Fitting a minibinder to a cyanobacterial SCP domain

The surface this binder covers is a patchwork of loops, short helices and strands, where aromatic rings, prolines and isoleucines lie among polar side chains. It belongs to an SCP domain-containing protein from Cyanophyceae.

Target sequence: MAKLVNRYRANHDLPKIPLSKALTIVGNRHVRDLYKHDGLNGSLHSWSDAPYDAKNPDTYPAMWEAPQRLKTGYPGNGYENAYGASGFPVTPKGAFQAWKNSPPHNAVMLNEGIWANISWNALGIGIHKGFAVLWFGGESDPTGKPARES

Starting minibinder, 83 residues: QLRRFSDEELRRLLEEFEERFEEEMRRRFPEMPKFFREMMRNFKKSFSPKSFRESLRESSRAEQGIVGWNPPFEMFKEFLERR

Folding the sequences together gives this model.
């Protein structure tokens, strides 16, 4: 999944995003939490212990504080693309194509739209059962790279 | 609801919305004022009535399996729904 994102960025003359051990921990924990809790009724930025509602800005830290809340050592906020497929396993390519074909999700991968003045220096990945996530961070990850790509 | 607003009305309402968005985000997240101000600026820069209406249609489909974080879009959508 990370190779698909970075190849796509390279095709748009963008720098590759370094893989992040900390944000991959976040991604792996989130997809497992979503699976364990039946996708939280499609609220895919929610955690079972930190609800998120797109219509309530007071809940936005449930997403961006996840790296700190999980005590990963990541020094900044994280931002998520999420994908859920009911009844079927998610493939890396399937999730990537879904995000690419969705303008707001494509924009975060390519630093477009609301992300135009942000540079990504950390990329995390999670995929488990019917869920896939990408985690983006502006800070470099001092804890290192993951042992392998998710 | 989408058909209620002309292109000119959407542009005018976006200008009214910008100040509210920045004020609300400054009040809630006072340590991040530059982040949301730049986000709002970039939202306006890429805004067109056509692209916005297309994003609203995508939002209806995406609620079933794909989710991303776009505060100006979500809050502008709600701002319009209150009108």
């Amino acid at each position: 999944m990370a190779k698909l994102v970075n190849r796509y960025r390279a095709n748009h003359d963008l720098p590759k995003i370094p893989l992040s051990k900390a944000l991959t921990i976040v991604g792996n924990r989130h997809v497992r939490d979503l699976y364990k809790h039946d996708g939280l009724n499609g609220s895919l930025h929610s955690w079972s212990d930190a609800p998120y509602d797109a219509k309530n800005p007071d809940t936005y830290p449930a997403m961006w504080e996840a790296p700190q809340r999980l005590k990963t050592g990541y020094p900044g906020n994280g931002y998520e693309n999420a994908y859920g497929a009911s009844g079927f396993p998610v493939t890396p390519k399937g999730a990537f194509q879904a995000w690419k074909n969705s303008p707001p999700h494509n924009a975060v991968m390519l630093n477009e739209g609301i992300w135009a003045n942000i540079s990504w220096n950390a990329l995390g990945i999670g995929i488990h059962k019917g869920f896939a996530v990408l985690w983006f961070g502006g800070e470099s990850d001092p804890t290192g790279k993951p042992a392998r790509e998710s | 609801q989408l058909r209620r607003f002309s292109d000119e009305e959407l542009r005018r309402l976006l200008e009214e919305f910008e100040e509210r968005f920045e004020e609300e985000m400054r009040r809630r997240f006072p340590e991040m004022p530059k982040f949301f101000r730049e986000m709002m600026r970039n939202f306006k820069k890429s805004f067109s009535p056509k692209s916005f209406r297309e994003s609203l249609r995508e939002s209806s489909r995406a609620e079933q399996g794909i989710v991303g974080w776009n505060p100006p879009f979500e809050m502008f959508k709600e701002f319009l729904e209150r009108r």

All structures and outcomes here are computed, so each change in binding is a prediction, not a measurement. Each variant is built on and compared with the reference, the best design so far, and its mutations carry forward only if it becomes the new reference. Mutations are always in the binder.

Problem: In helix 2, N42 and F43 both rest against target I114. What does N42K+F43V do?

Solution: It is predicted to impair binding severely. K42 reaches target G113, I114 and A116, while V43 only grazes I114. Losing the ring may loosen the fit, but either mutation could be responsible.

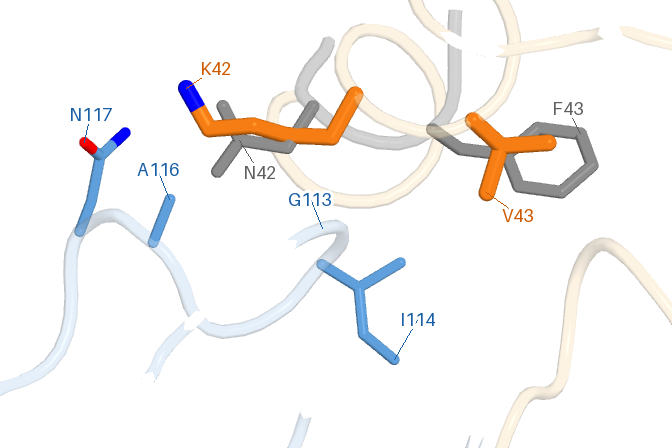
N42K+F43V beside target G113, I114, A116 and N117, with old side chains gray, new ones orange and target residues blue. Dashes in these pictures mark polar contacts in a single prediction; the text follows the consensus of the predictions, so the two can differ.

Problem: Loop residue F29 covers target P57, P61 and W64, and the backbone of G68, in another loop, hydrogen-bonds to target H105. How does F29D+G68Q fare?

Solution: The calculation strongly disfavors it. No reliable bound structure emerges. Placing a charge against nonpolar rings is a plausible cost, though the glutamine may contribute too.

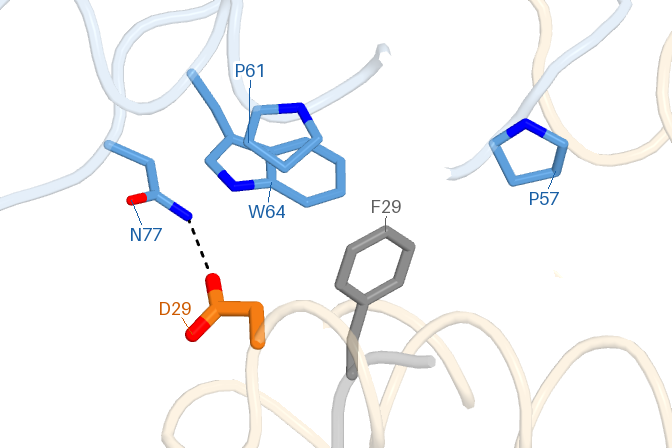
F29D with target P57, P61, W64 and N77.

Problem: Loop residue N70 leans on target I114. What happens with N70F?

Solution: It is predicted to be harmless, and the reference stays. The ring touches target P104 as well as I114, with no evident benefit.

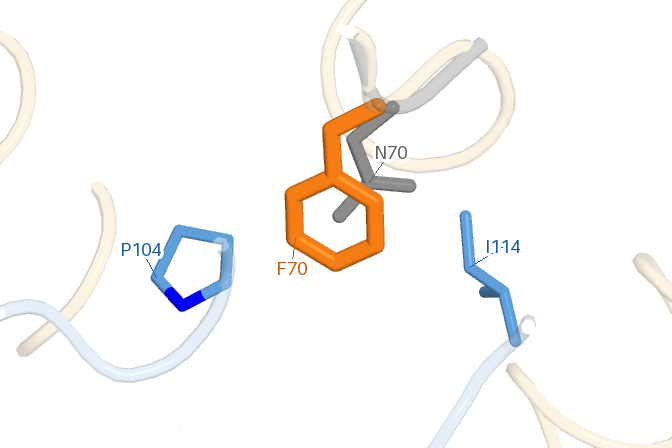
N70F with target P104 and I114.

Problem: F36, in helix 2, sits against target W64. What follows from F36K?

Solution: It is expected to reduce affinity sharply. The binder can no longer be placed with confidence, probably because a charged lysine is a poor substitute for a ring covering tryptophan.

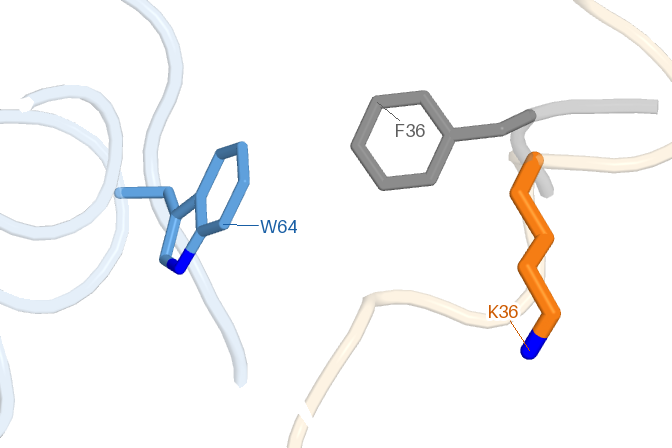
F36K with target W64.

Problem: F29 meets target P57, P61 and W64, while G68 bonds to target H105. What about F29W+G68A?

Solution: Predicted binding is about unchanged, so neither is kept. W29 adds target Y60, and A68 adds target P104 while retaining the backbone bond. Binder M32 leaves target W64, so gains and losses may cancel.

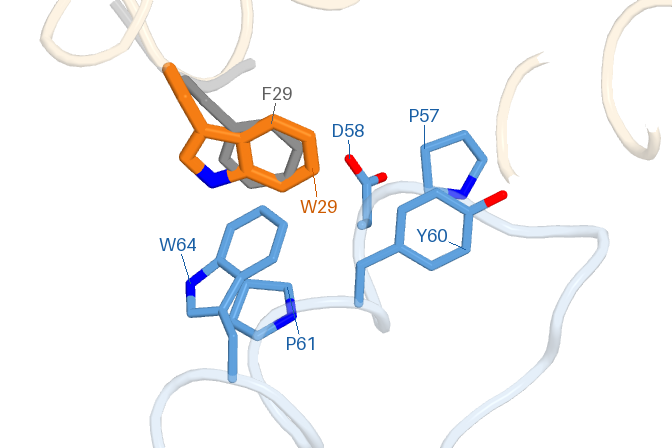
F29W with target P57, D58, Y60, P61 and W64.

Problem: Back at N70, next to target I114, what does N70L do?

Solution: It is predicted to be harmful. Leucine touches target P104 and I114 just as phenylalanine does, so the contacts do not explain the difference.

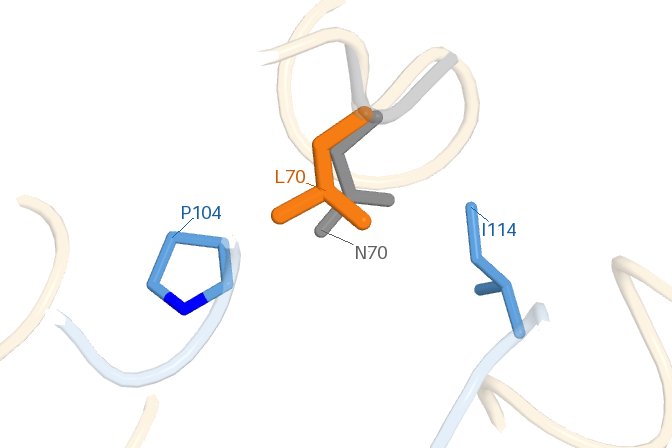
N70L with target P104 and I114.

Problem: N42 lies against target I114. How does N42V fare?

Solution: The calculation disfavors it. Valine contacts target G113 and I114, but binder F35 loses target Y79 and binder F43 loses I114. A side chain branched so near the backbone may shift how helix 2 sits.

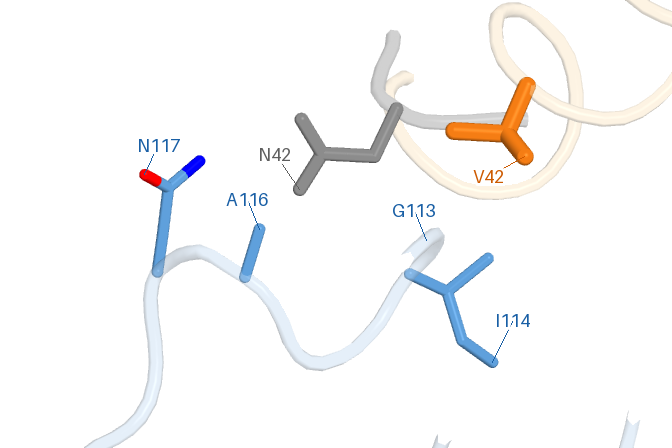
N42V with target G113, I114, A116 and N117.

Problem: R28, in helix 1, touches target P57 and forms a salt bridge with target D58, while N42 meets target I114. What comes of R28T+N42S?

Solution: The pair is expected to reduce affinity. Both positions keep their neighbors, but neutral threonine cannot form the salt bridge. That loss may matter, although the serine's effect is not separated from it.

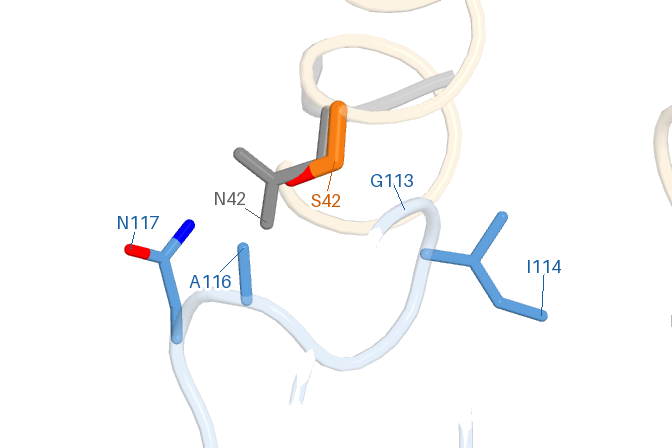
N42S with target G113, I114, A116 and N117.

Problem: E38, in helix 2, hydrogen-bonds to target N117, one turn from where N42 touches target I114. What does E38L+N42S do?

Solution: It is predicted to impair binding. L38 contacts N117 without a hydrogen bond, and S42 gains one to it. Both serine variants fall behind, which suggests, without proving, that position 42 prefers asparagine.

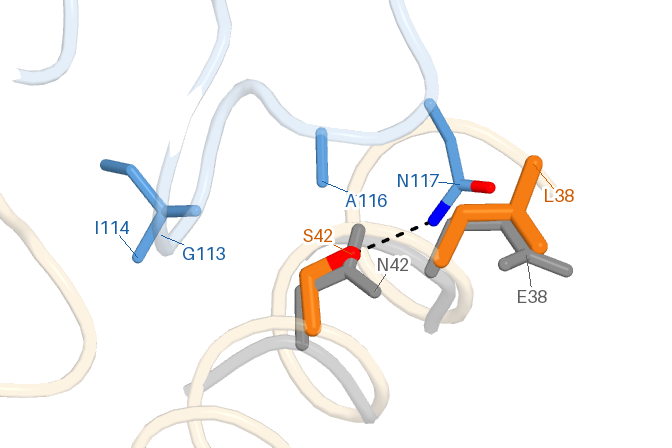
E38L+N42S with target G113, I114, A116 and N117.

Problem: E38 bonds to target N117, and M75, in helix 4, rests on target P57. What about E38D+M75R?

Solution: It is expected to enhance affinity and becomes the reference. D38 touches N117 but loses the bond. R75 keeps P57 and hydrogen-bonds to the backbone of target K55. Arginine's long stem and polar tip may suit this spot, though neither mutation is tested alone.

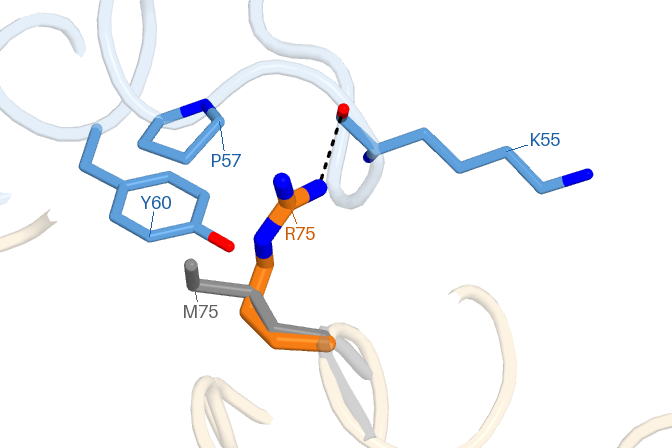
M75R with target K55, P57 and Y60.

Problem: M39, in helix 2, contacts target I114, while R75 engages target K55 and P57. How does M39A+R75H fare?

Solution: It is strongly disfavored by the calculation. A39 still touches I114, and H75 keeps P57 but trades the K55 bond for one to target Y60. Reduced nonpolar bulk and shorter reach could both contribute.

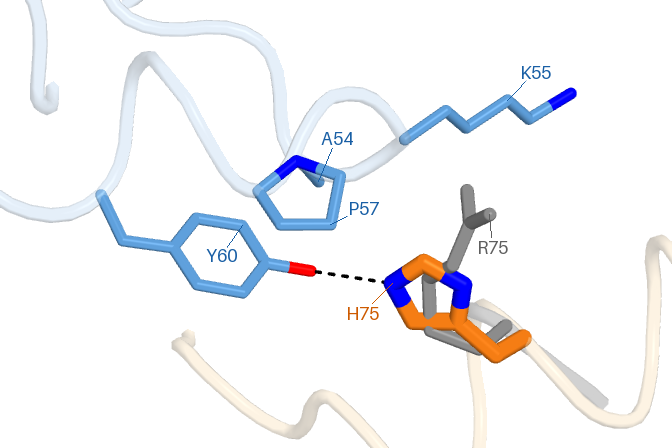
R75H with target A54, K55, P57 and Y60.

Problem: In this reference, N42 touches target I114 and also hydrogen-bonds to target N117. What does N42L do?

Solution: It is predicted to be very harmful. Leucine lies against target I114, A116 and N117, but the bond disappears, as does binder D38's contact with N117. The site appears to suit a compact amide better than a hydrocarbon.

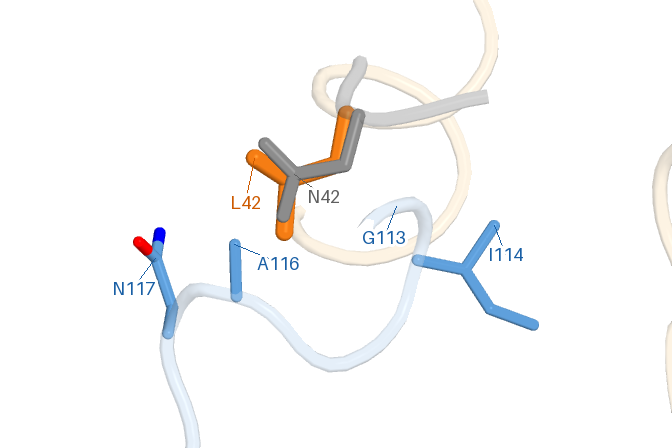
N42L with target G113, I114, A116 and N117.

Problem: Loop residue I66 nestles against target Y83, A98 and H105. What follows from I66D?

Solution: It is predicted to improve binding and joins the reference. D66 only brushes target G42, L44, A82 and H105. Binder G65 loses its backbone bond to target G84, and binder V67 leaves target L44 and H45. These thinner contacts do not explain the gain.

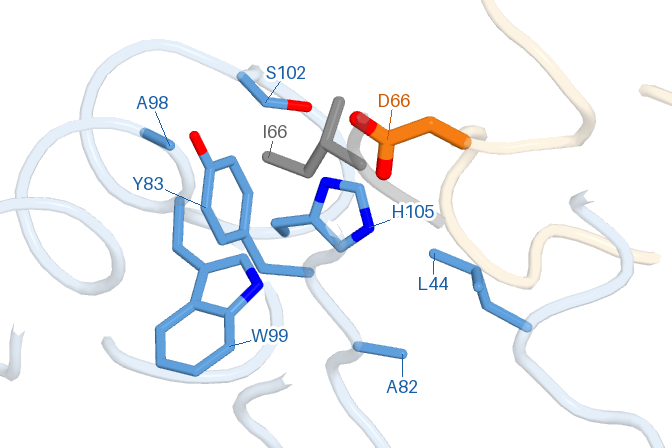
I66D with target L44, A82, Y83, A98 and H105.

Problem: G65, in the same loop, now just skims target G42. What happens with G65D?

Solution: The calculation is indifferent, and glycine stays. D65 hardly reaches target G84, suggesting that this position now contributes little.

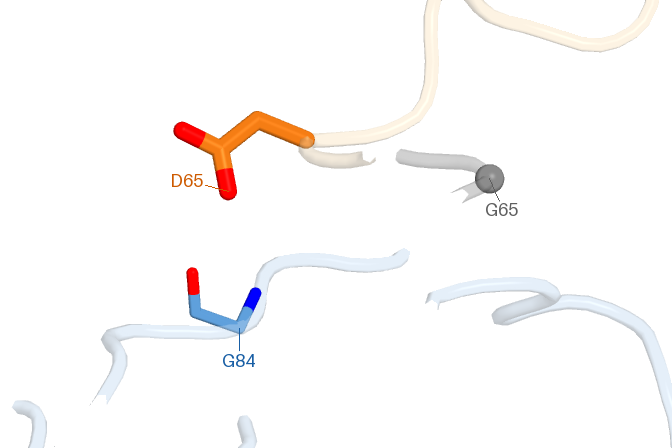
G65D with target G84, the old binder overlaid on the new pose.

Problem: Further along the loop, V67 grazes target H105, and W69 sits among target Y52, Y60, M63, W64, Y79 and W115. What does V67T+W69F do?

Solution: The calculation favors it, and both mutations carry forward. F69 keeps the same partners, T67 lightly touches target P104 and H105, and binder D66 gains a hydrogen bond to target H45. Either mutation might help the loop settle.

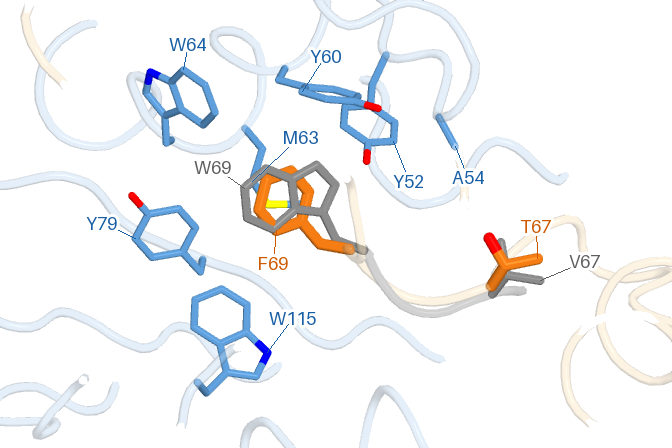
V67T+W69F with target Y52, Y60, M63, W64, Y79 and W115.

Problem: F29 covers target P57, P61 and W64, while F35, in helix 2, meets target Y79, W115 and I118. How does F29H+F35L fare?

Solution: It is expected to reduce affinity. H29 keeps P61 and W64 and bonds to the P57 backbone, but L35 retains only Y79. Binder E31 also comes close to target E65. Lost nonpolar contact and charge repulsion are both plausible causes.

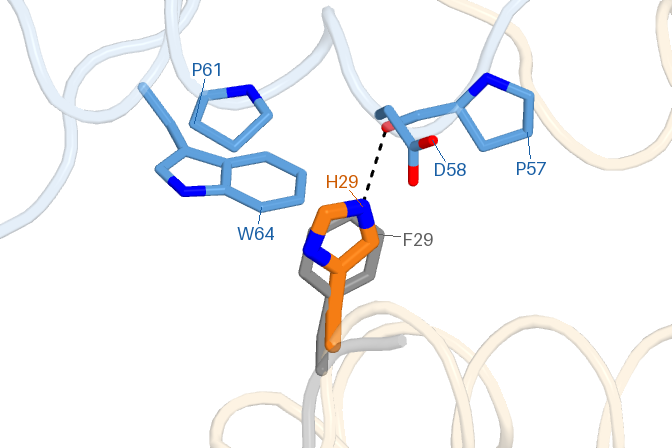
F29H with target P57, D58, P61 and W64.

Problem: M40, in helix 2, has no lasting contact with the target, and E78, in helix 4, scarcely reaches target K55. What about M40F+E78L?

Solution: It is predicted to be harmless but is not adopted. Neither new side chain consistently meets the target, which probably explains why little changes.

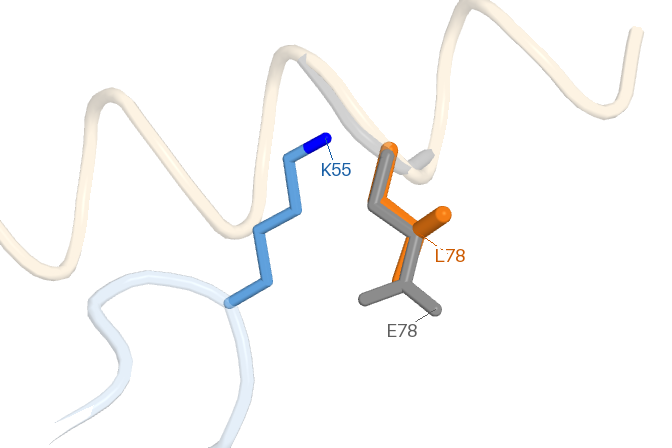
E78L with target K55.

Problem: F43 presses against target I114. What does F43I do?

Solution: It is predicted to impair binding. I43 still meets I114, but binder N42 no longer does. As the earlier valine variant also suggests, a smaller branched side chain may support this patch less well than a ring.

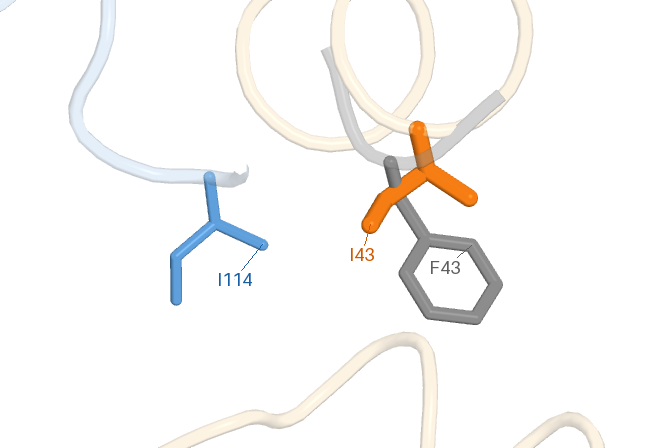
F43I with target I114.

The best design carries E38D+I66D+V67T+W69F+M75R. It is predicted to bind far better than the start, with a confidently modelled interface.

Final sequence: QLRRFSDEELRRLLEEFEERFEEEMRRRFPEMPKFFRDMMRNFKKSFSPKSFRESLRESSRAEQGDTGFNPPFERFKEFLERR

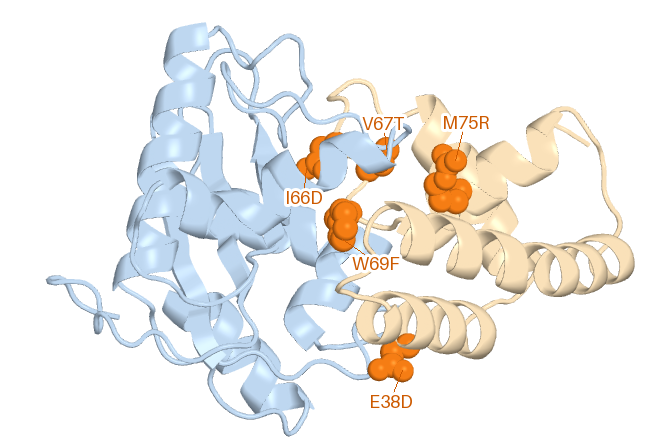
The final complex, with the target pale blue, the binder pale orange and mutated side chains as orange spheres.

The predictions favor a binder with an aromatic center: F69 in the target's cluster of tyrosines and tryptophans, F29 and F36 on target W64, and F35 against target Y79, W115 and I118. Around target I114, they favor keeping binder M39, the ring of F43 and especially N42, whose amide bonds to target N117.

At the edges, the favored design is polar. R28 pairs with target D58, R75 bonds to the backbone of target K55, and D66 bonds to target H45 and H105. The calculations argue against putting charges in place of the rings on target W64, shrinking F43 or making position 42 hydrophobic, and they do not reward extra contacts for their own sake.